The target was a DUF3846 domain-containing protein from Oscillospiraceae. The site was a surface of beta strands, bordered by loops and short helices.

Target sequence: MSQWKITKLVLSLRRENKRPGETASIHQTYKEAEITPALLEDMRSLLLQGKITRVEIDNETEYIGMSIFIEGQKSQIGIVDEMNEVVYYYSNGSQSQKPVDIGSSTFEEWMICNQPETMLSILSKFIESGERLDTVLWESEEV

Starting design, a 64-residue helical minibinder: MSRRERIKRRIKLKVKMHLRASAKKKYEDVQDFFEKNEEYVERLFEDLSPEDAEEYKEELKKEF

Co-folded model of the target and the binder:
């Protein structure tokens, strides 16, 4: 019986007191054995503190992954389904194509999640089951 | 499918997701994206050997 679990996690943390020549973020990569409940709780705490700028999660057995870009109250959330060659994007329903910056990245406004609690719910659902949270809108694109 | 090919397919989909999400075609092409996002790209390709990573970057530049 197959069980859902994430097998790779990358956390990008905002650098404190950035010096000239330093990158904006520090990246930490965790393999399956390192992804423990304690790590996930630490990640949630860092997200609540606004210290994480990006989360990358993969299940390398089911070939599904999630990417979240984060700055302040804003985030952009995407899910890649490798087997079906489909990408899913969180949608706020606005259909606006106005550019919105998150860190050094720029996204279309319709993709922006403006509620951190919603972003955290999406993340938790994906970590637990690999499923998209079904109380929000998603747009899909076949690759 | 081999582990190497799975990693490459994941990279391609993530590149496409980022480029698709980019408003107003902020990047002219894949090369421009790679040049402007070096840290992210380094992490994206970290599971490939340096030789495989460079080869696949060239393939992606031609595909998009």

All structures and effects on binding here were computed predictions, not measurements. Each round edited the parent sequence, meaning the best binder so far.

## Round 1: K14R/R43N

These edits changed the binder's first and third helices. The start had no reliable placement on the target, so neither old residue had known partners. Relative to the parent sequence, K14R/R43N seemed to leave predicted complex formation unaffected. The placement remained uncertain, and the pair was dropped.

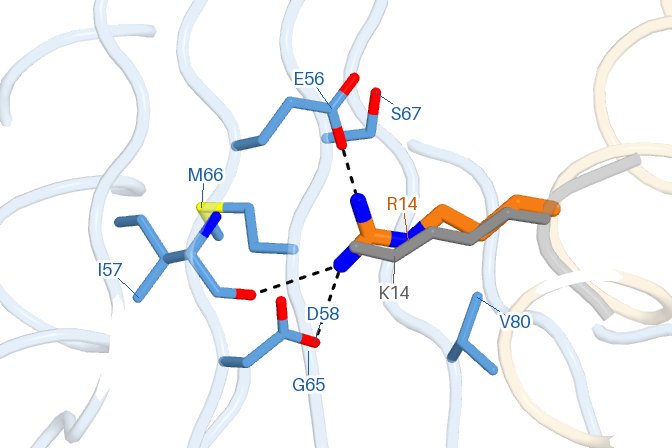
K14R near target E56 and D58, with the old side chain gray, the new one orange and target residues blue. Only one of the repeated predictions is pictured each time, with dashes for its possible hydrogen bonds; the text follows the consensus of the predictions, so the two can differ.

## Round 2: R6H

Binder R6, in helix 1, likewise had no known partners. I'd call R6H neutral for predicted binding. The smaller histidine produced no dependable pose and was not kept.

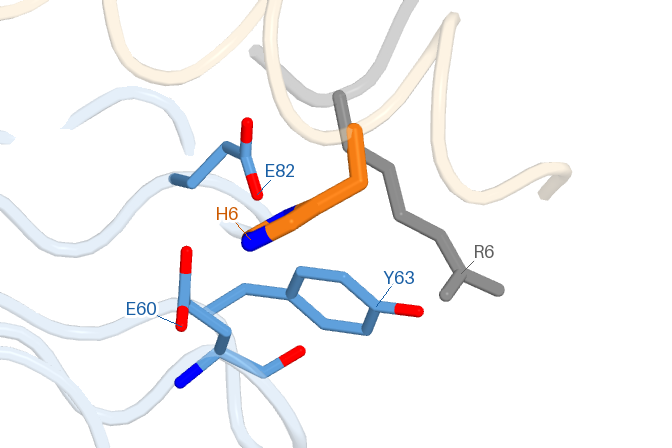
R6H near target E60, Y63 and E82.

## Round 3: R6L

The same arginine became a hydrophobic leucine. Carrying R6L, the binder was unchanged in predicted binding. With no trustworthy contacts to interpret, the start remained the parent sequence.

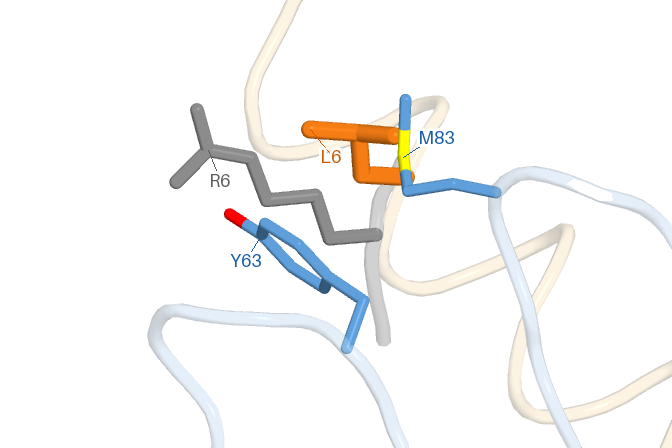
R6L near target Y63 and M83.

## Round 4: R6H/E39D

R6H returned alongside a shortening of E39 in helix 3, neither old residue having assignable contacts. The pair improved predicted affinity and was carried forward.

A defined pose emerged: binder H6 lay against target Y63, while D39 touched target T23 and hydrogen-bonded to H27. Since R6H alone had been neutral, E39D apparently mattered, though it may have needed the histidine.

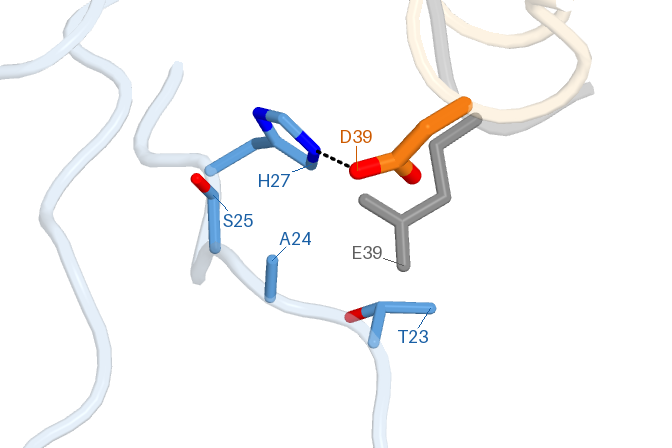
E39D near target T23, A24, S25 and H27.

## Round 5: L13R

Binder L13, in helix 1, rested against target V80, E82 and V143. Relative to the parent sequence, L13R seemed to disfavor the modelled complex and was rejected. The pose became unreliable, plausibly because a charged group suited the two valines poorly.

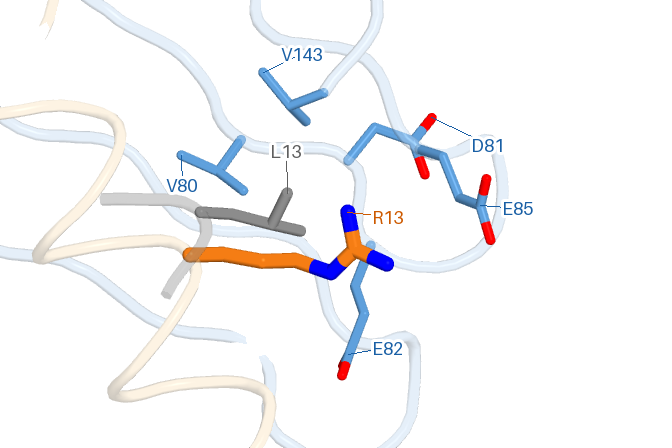
L13R near target V80, E82 and V143.

## Round 6: K14I/E46F

Binder K14 formed salt bridges with target E56 and D58, and the loop residue E46 formed one with target K8. I'd call K14I/E46F a loser for predicted binding, and it was dropped. No dependable pose survived. Replacing paired charges with hydrophobic groups was the likely cost, but neither edit could be blamed individually.

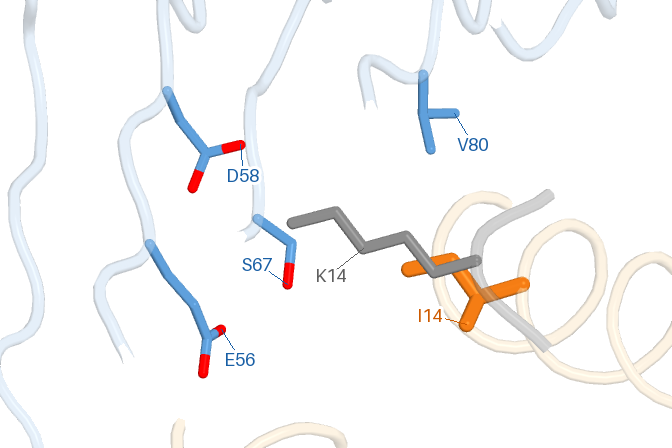
K14I near target E56, D58, S67 and V80.

## Round 7: R10W/A23R

Binder R10, in helix 1, bridged to target D58 and E60, touched E82 and sat near the like-charged K8. Binder A23, in a loop, touched target P99. Carrying R10W/A23R, the binder was essentially unchanged in predicted binding, so the parent sequence stayed.

W10 spread across target D58, Y63 through G65, V80 and E82, and R23 paired with target E108. Binder D47 meanwhile lost its bridge to target K8. Gains and losses may have cancelled.

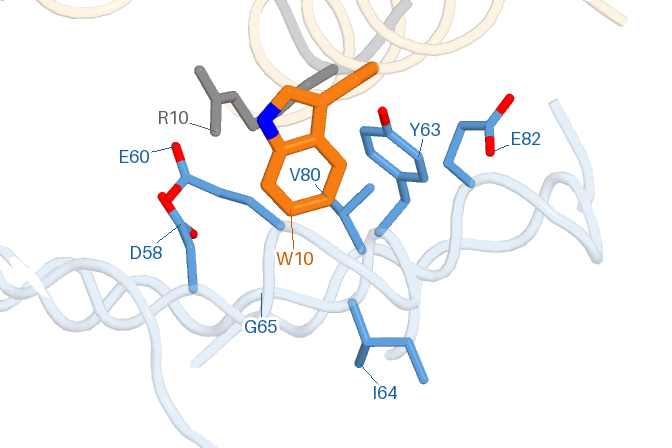
R10W near target D58, Y63, V80 and E82.

## Round 8: R43V

Binder R43, in helix 3, leaned on target H27. R43V greatly improved predicted affinity and joined the parent sequence.

Valine kept that contact and added target V10, while binder D39 gained a salt bridge to target R54. A compact hydrophobic group probably fitted this strand surface better than a long cation. The polar asparagine of round 1, tried alongside K14R without a settled pose, offered no fair comparison.

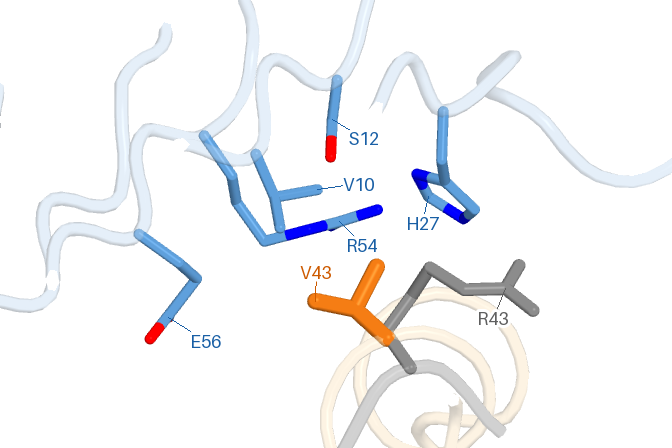
R43V near target V10, H27 and R54.

## Round 9: R20H

Binder R20, late in helix 1, lay against target E141 and formed a salt bridge with it. Relative to the parent sequence, R20H seemed to leave predicted complex formation unaffected and was not adopted. Histidine still touched E141, and its hydrogen bond perhaps stood in for the charge pair.

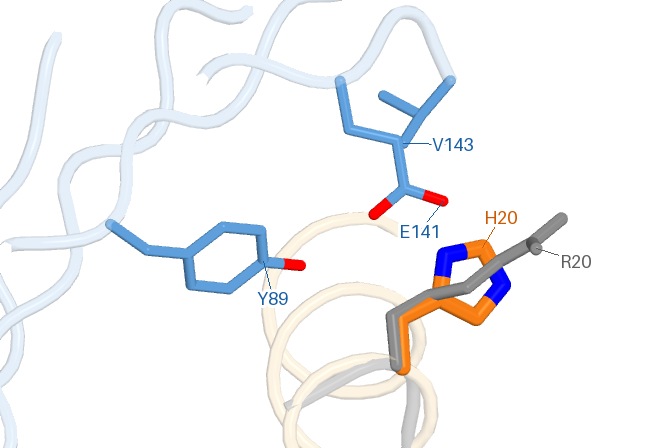
R20H near target Y89, E141 and V143.

## Round 10: L13T

Binder L13 still contacted target V80, E82 and V143. I'd call L13T a loser for predicted binding, so leucine stayed. Threonine reached only V80, and binder H18 lost touch with target F107. Together with L13R, this suggested that the position needed both size and hydrophobicity.

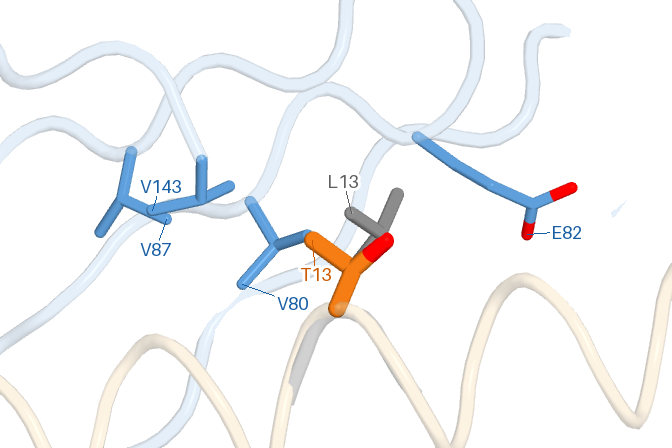
L13T near target V80, E82, V87 and V143.

## Round 11: D47E

The binder's loop residue D47 bridged to target K8 and K31, close to the like-charged E60. Carrying D47E, the binder was impaired in predicted binding, and the edit was discarded. Glutamate held K8 but lost K31 and remained near E60. The charge was the same, so the extra length presumably placed it less well.

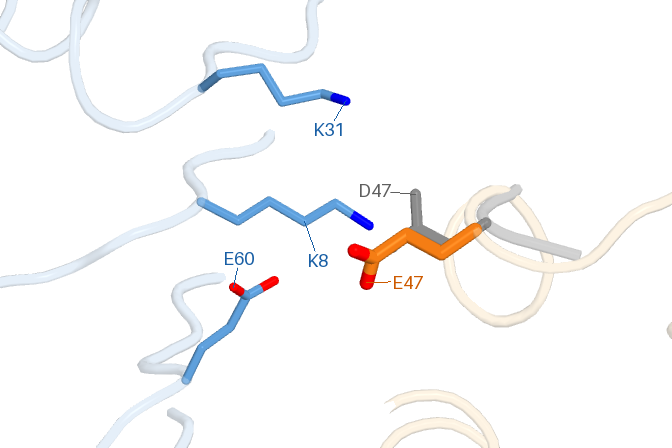
D47E near target K8, K31 and E60.

## Round 12: D47G

The same aspartate, paired with those two target lysines, became glycine. D47G sharply weakened predicted affinity and was rejected. Glycine made no lasting contact, and binder M17 lost its contact with target V80. Removing the acid evidently cost more than lengthening it, though a looser loop may have contributed.

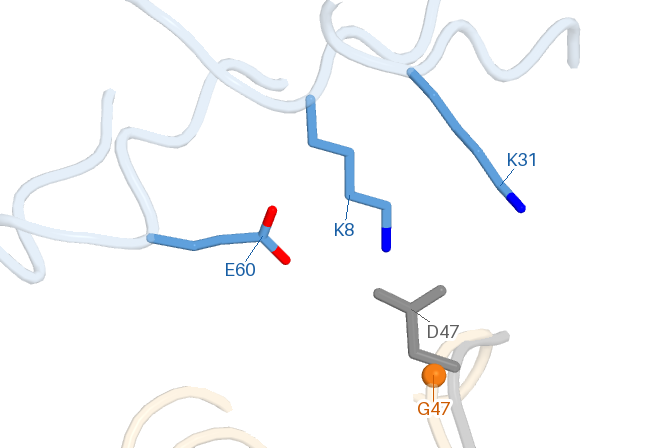
D47G near target K8, K31 and E60.

## Round 13: K14H

Binder K14, bridging target E56 and D58, was now edited alone. Relative to the parent sequence, K14H seemed to strongly disfavor the modelled complex, so lysine stayed.

Histidine touched target V80 but made neither bridge, and binder Y40 lost its hydrogen bond to target E56. Short and mostly uncharged, histidine probably could not satisfy the two acids, an explanation that also fitted K14I.

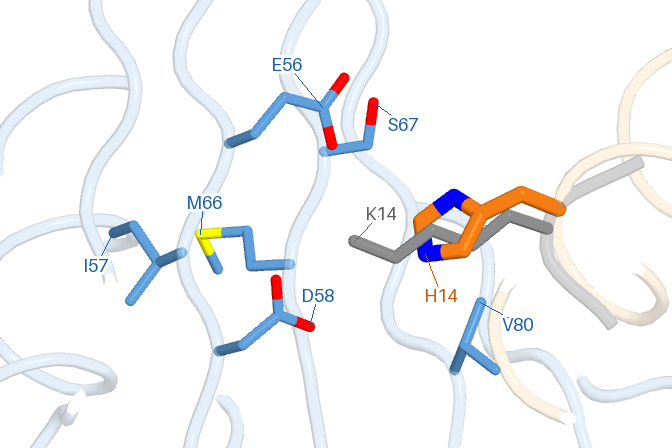
K14H near target E56, D58 and V80.

## Round 14: D52E

Binder D52, in helix 4, had no persistent target contact. I'd call D52E a winner for predicted binding, and it was carried forward.

Glutamate made no lasting contact either. Elsewhere, binder R20 gained target V143, while binder R3 lost a bridge to target E60. The contacts did not explain the gain, although glutamate's greater helix propensity might have helped.

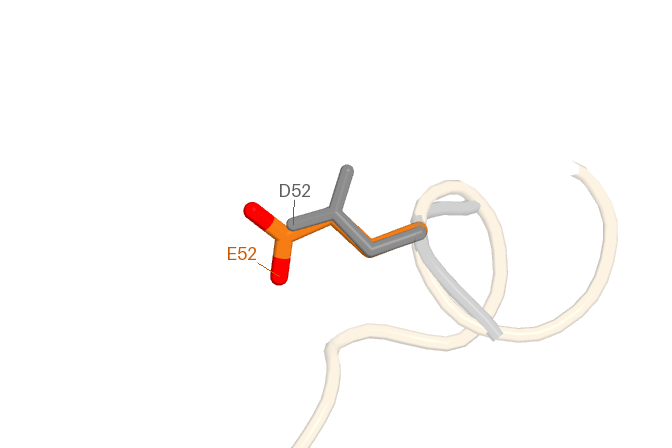
D52E, with no target residue close enough to be drawn.

## Round 15: L19I/R20H

Binder L19, in helix 1, had no regular target partner, while R20 engaged target E141, V143 and the backbone of E142. Carrying L19I/R20H, the binder was about unchanged in predicted binding, and the pair was not kept. I19 stayed uninvolved and H20 held only E141, suggesting that arginine's extra reach mattered little.

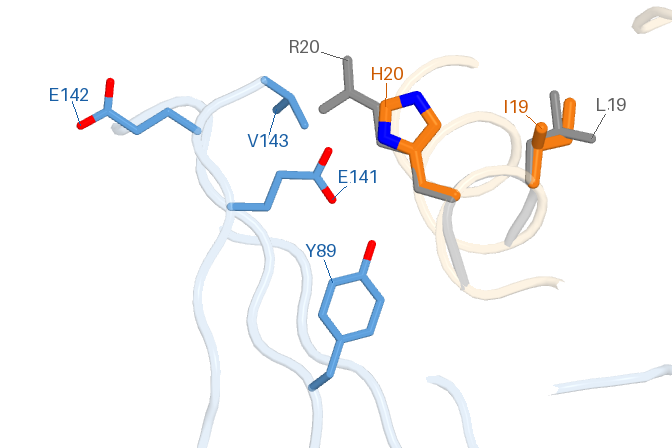
L19I/R20H near target Y89, E141, E142 and V143.

## Round 16: R10A

Binder R10 lay against target D58 and bridged to both D58 and E60. R10A greatly weakened predicted affinity and was rejected.

Alanine only grazed target E82, and binder R20 slipped from target E142 and V143. Losing both charge and bulk was the likely cause. Round 7 hinted that a large aromatic could substitute, although A23R confounded that comparison.

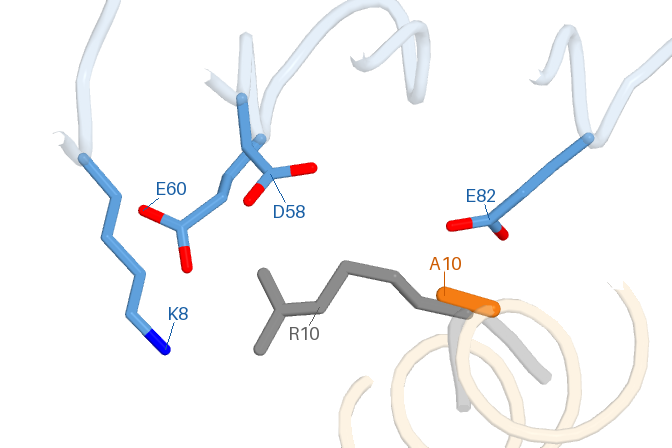
R10A near target K8, D58, E60 and E82.

## The final design and the target's preferences

The best design carried R6H/E39D/R43V/D52E. It was predicted to bind far better than the start, with a confidently modelled interface.

Final sequence: MSRREHIKRRIKLKVKMHLRASAKKKYEDVQDFFEKNEDYVEVLFEDLSPEEAEEYKEELKKEF

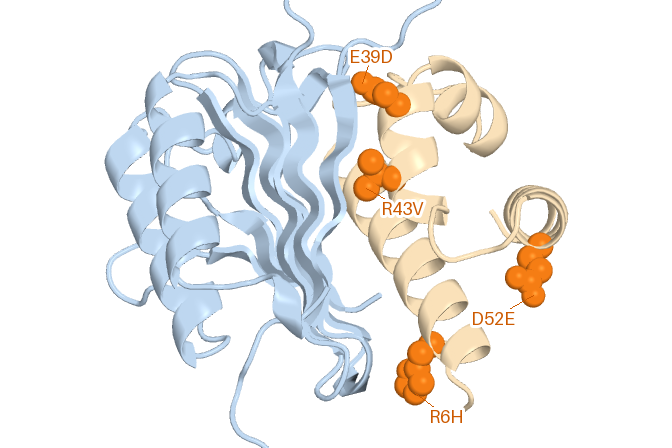
The final complex, with the target pale blue, the binder pale orange and side chains differing from the start as orange spheres.

In helix 1, the predictions favored long positive side chains at binder positions 10 and 14, facing target E56, D58 and E60, and leucine at 13, against target V80 and V143. Binder H6 met target Y63 and E82, and position 20 accepted arginine or histidine. Binder M17, H18 and A21 covered a patch including target V80, Y89 and F107, but were never varied.

In helix 3 and the following loop, the predictions favored a small hydrophobic residue at binder position 43, against target V10 and H27, and short acids at 39 and 47, facing target R54 and K8 respectively. Binder Y40 and E46 added contacts to target E56 and K8, and glutamate was preferred at binder position 52 for unclear reasons.

The changes to avoid, on these predictions, were shrinking binder R10 to alanine, making position 13 polar or charged, removing the charge at 14, and lengthening or removing the acidic side chain at 47.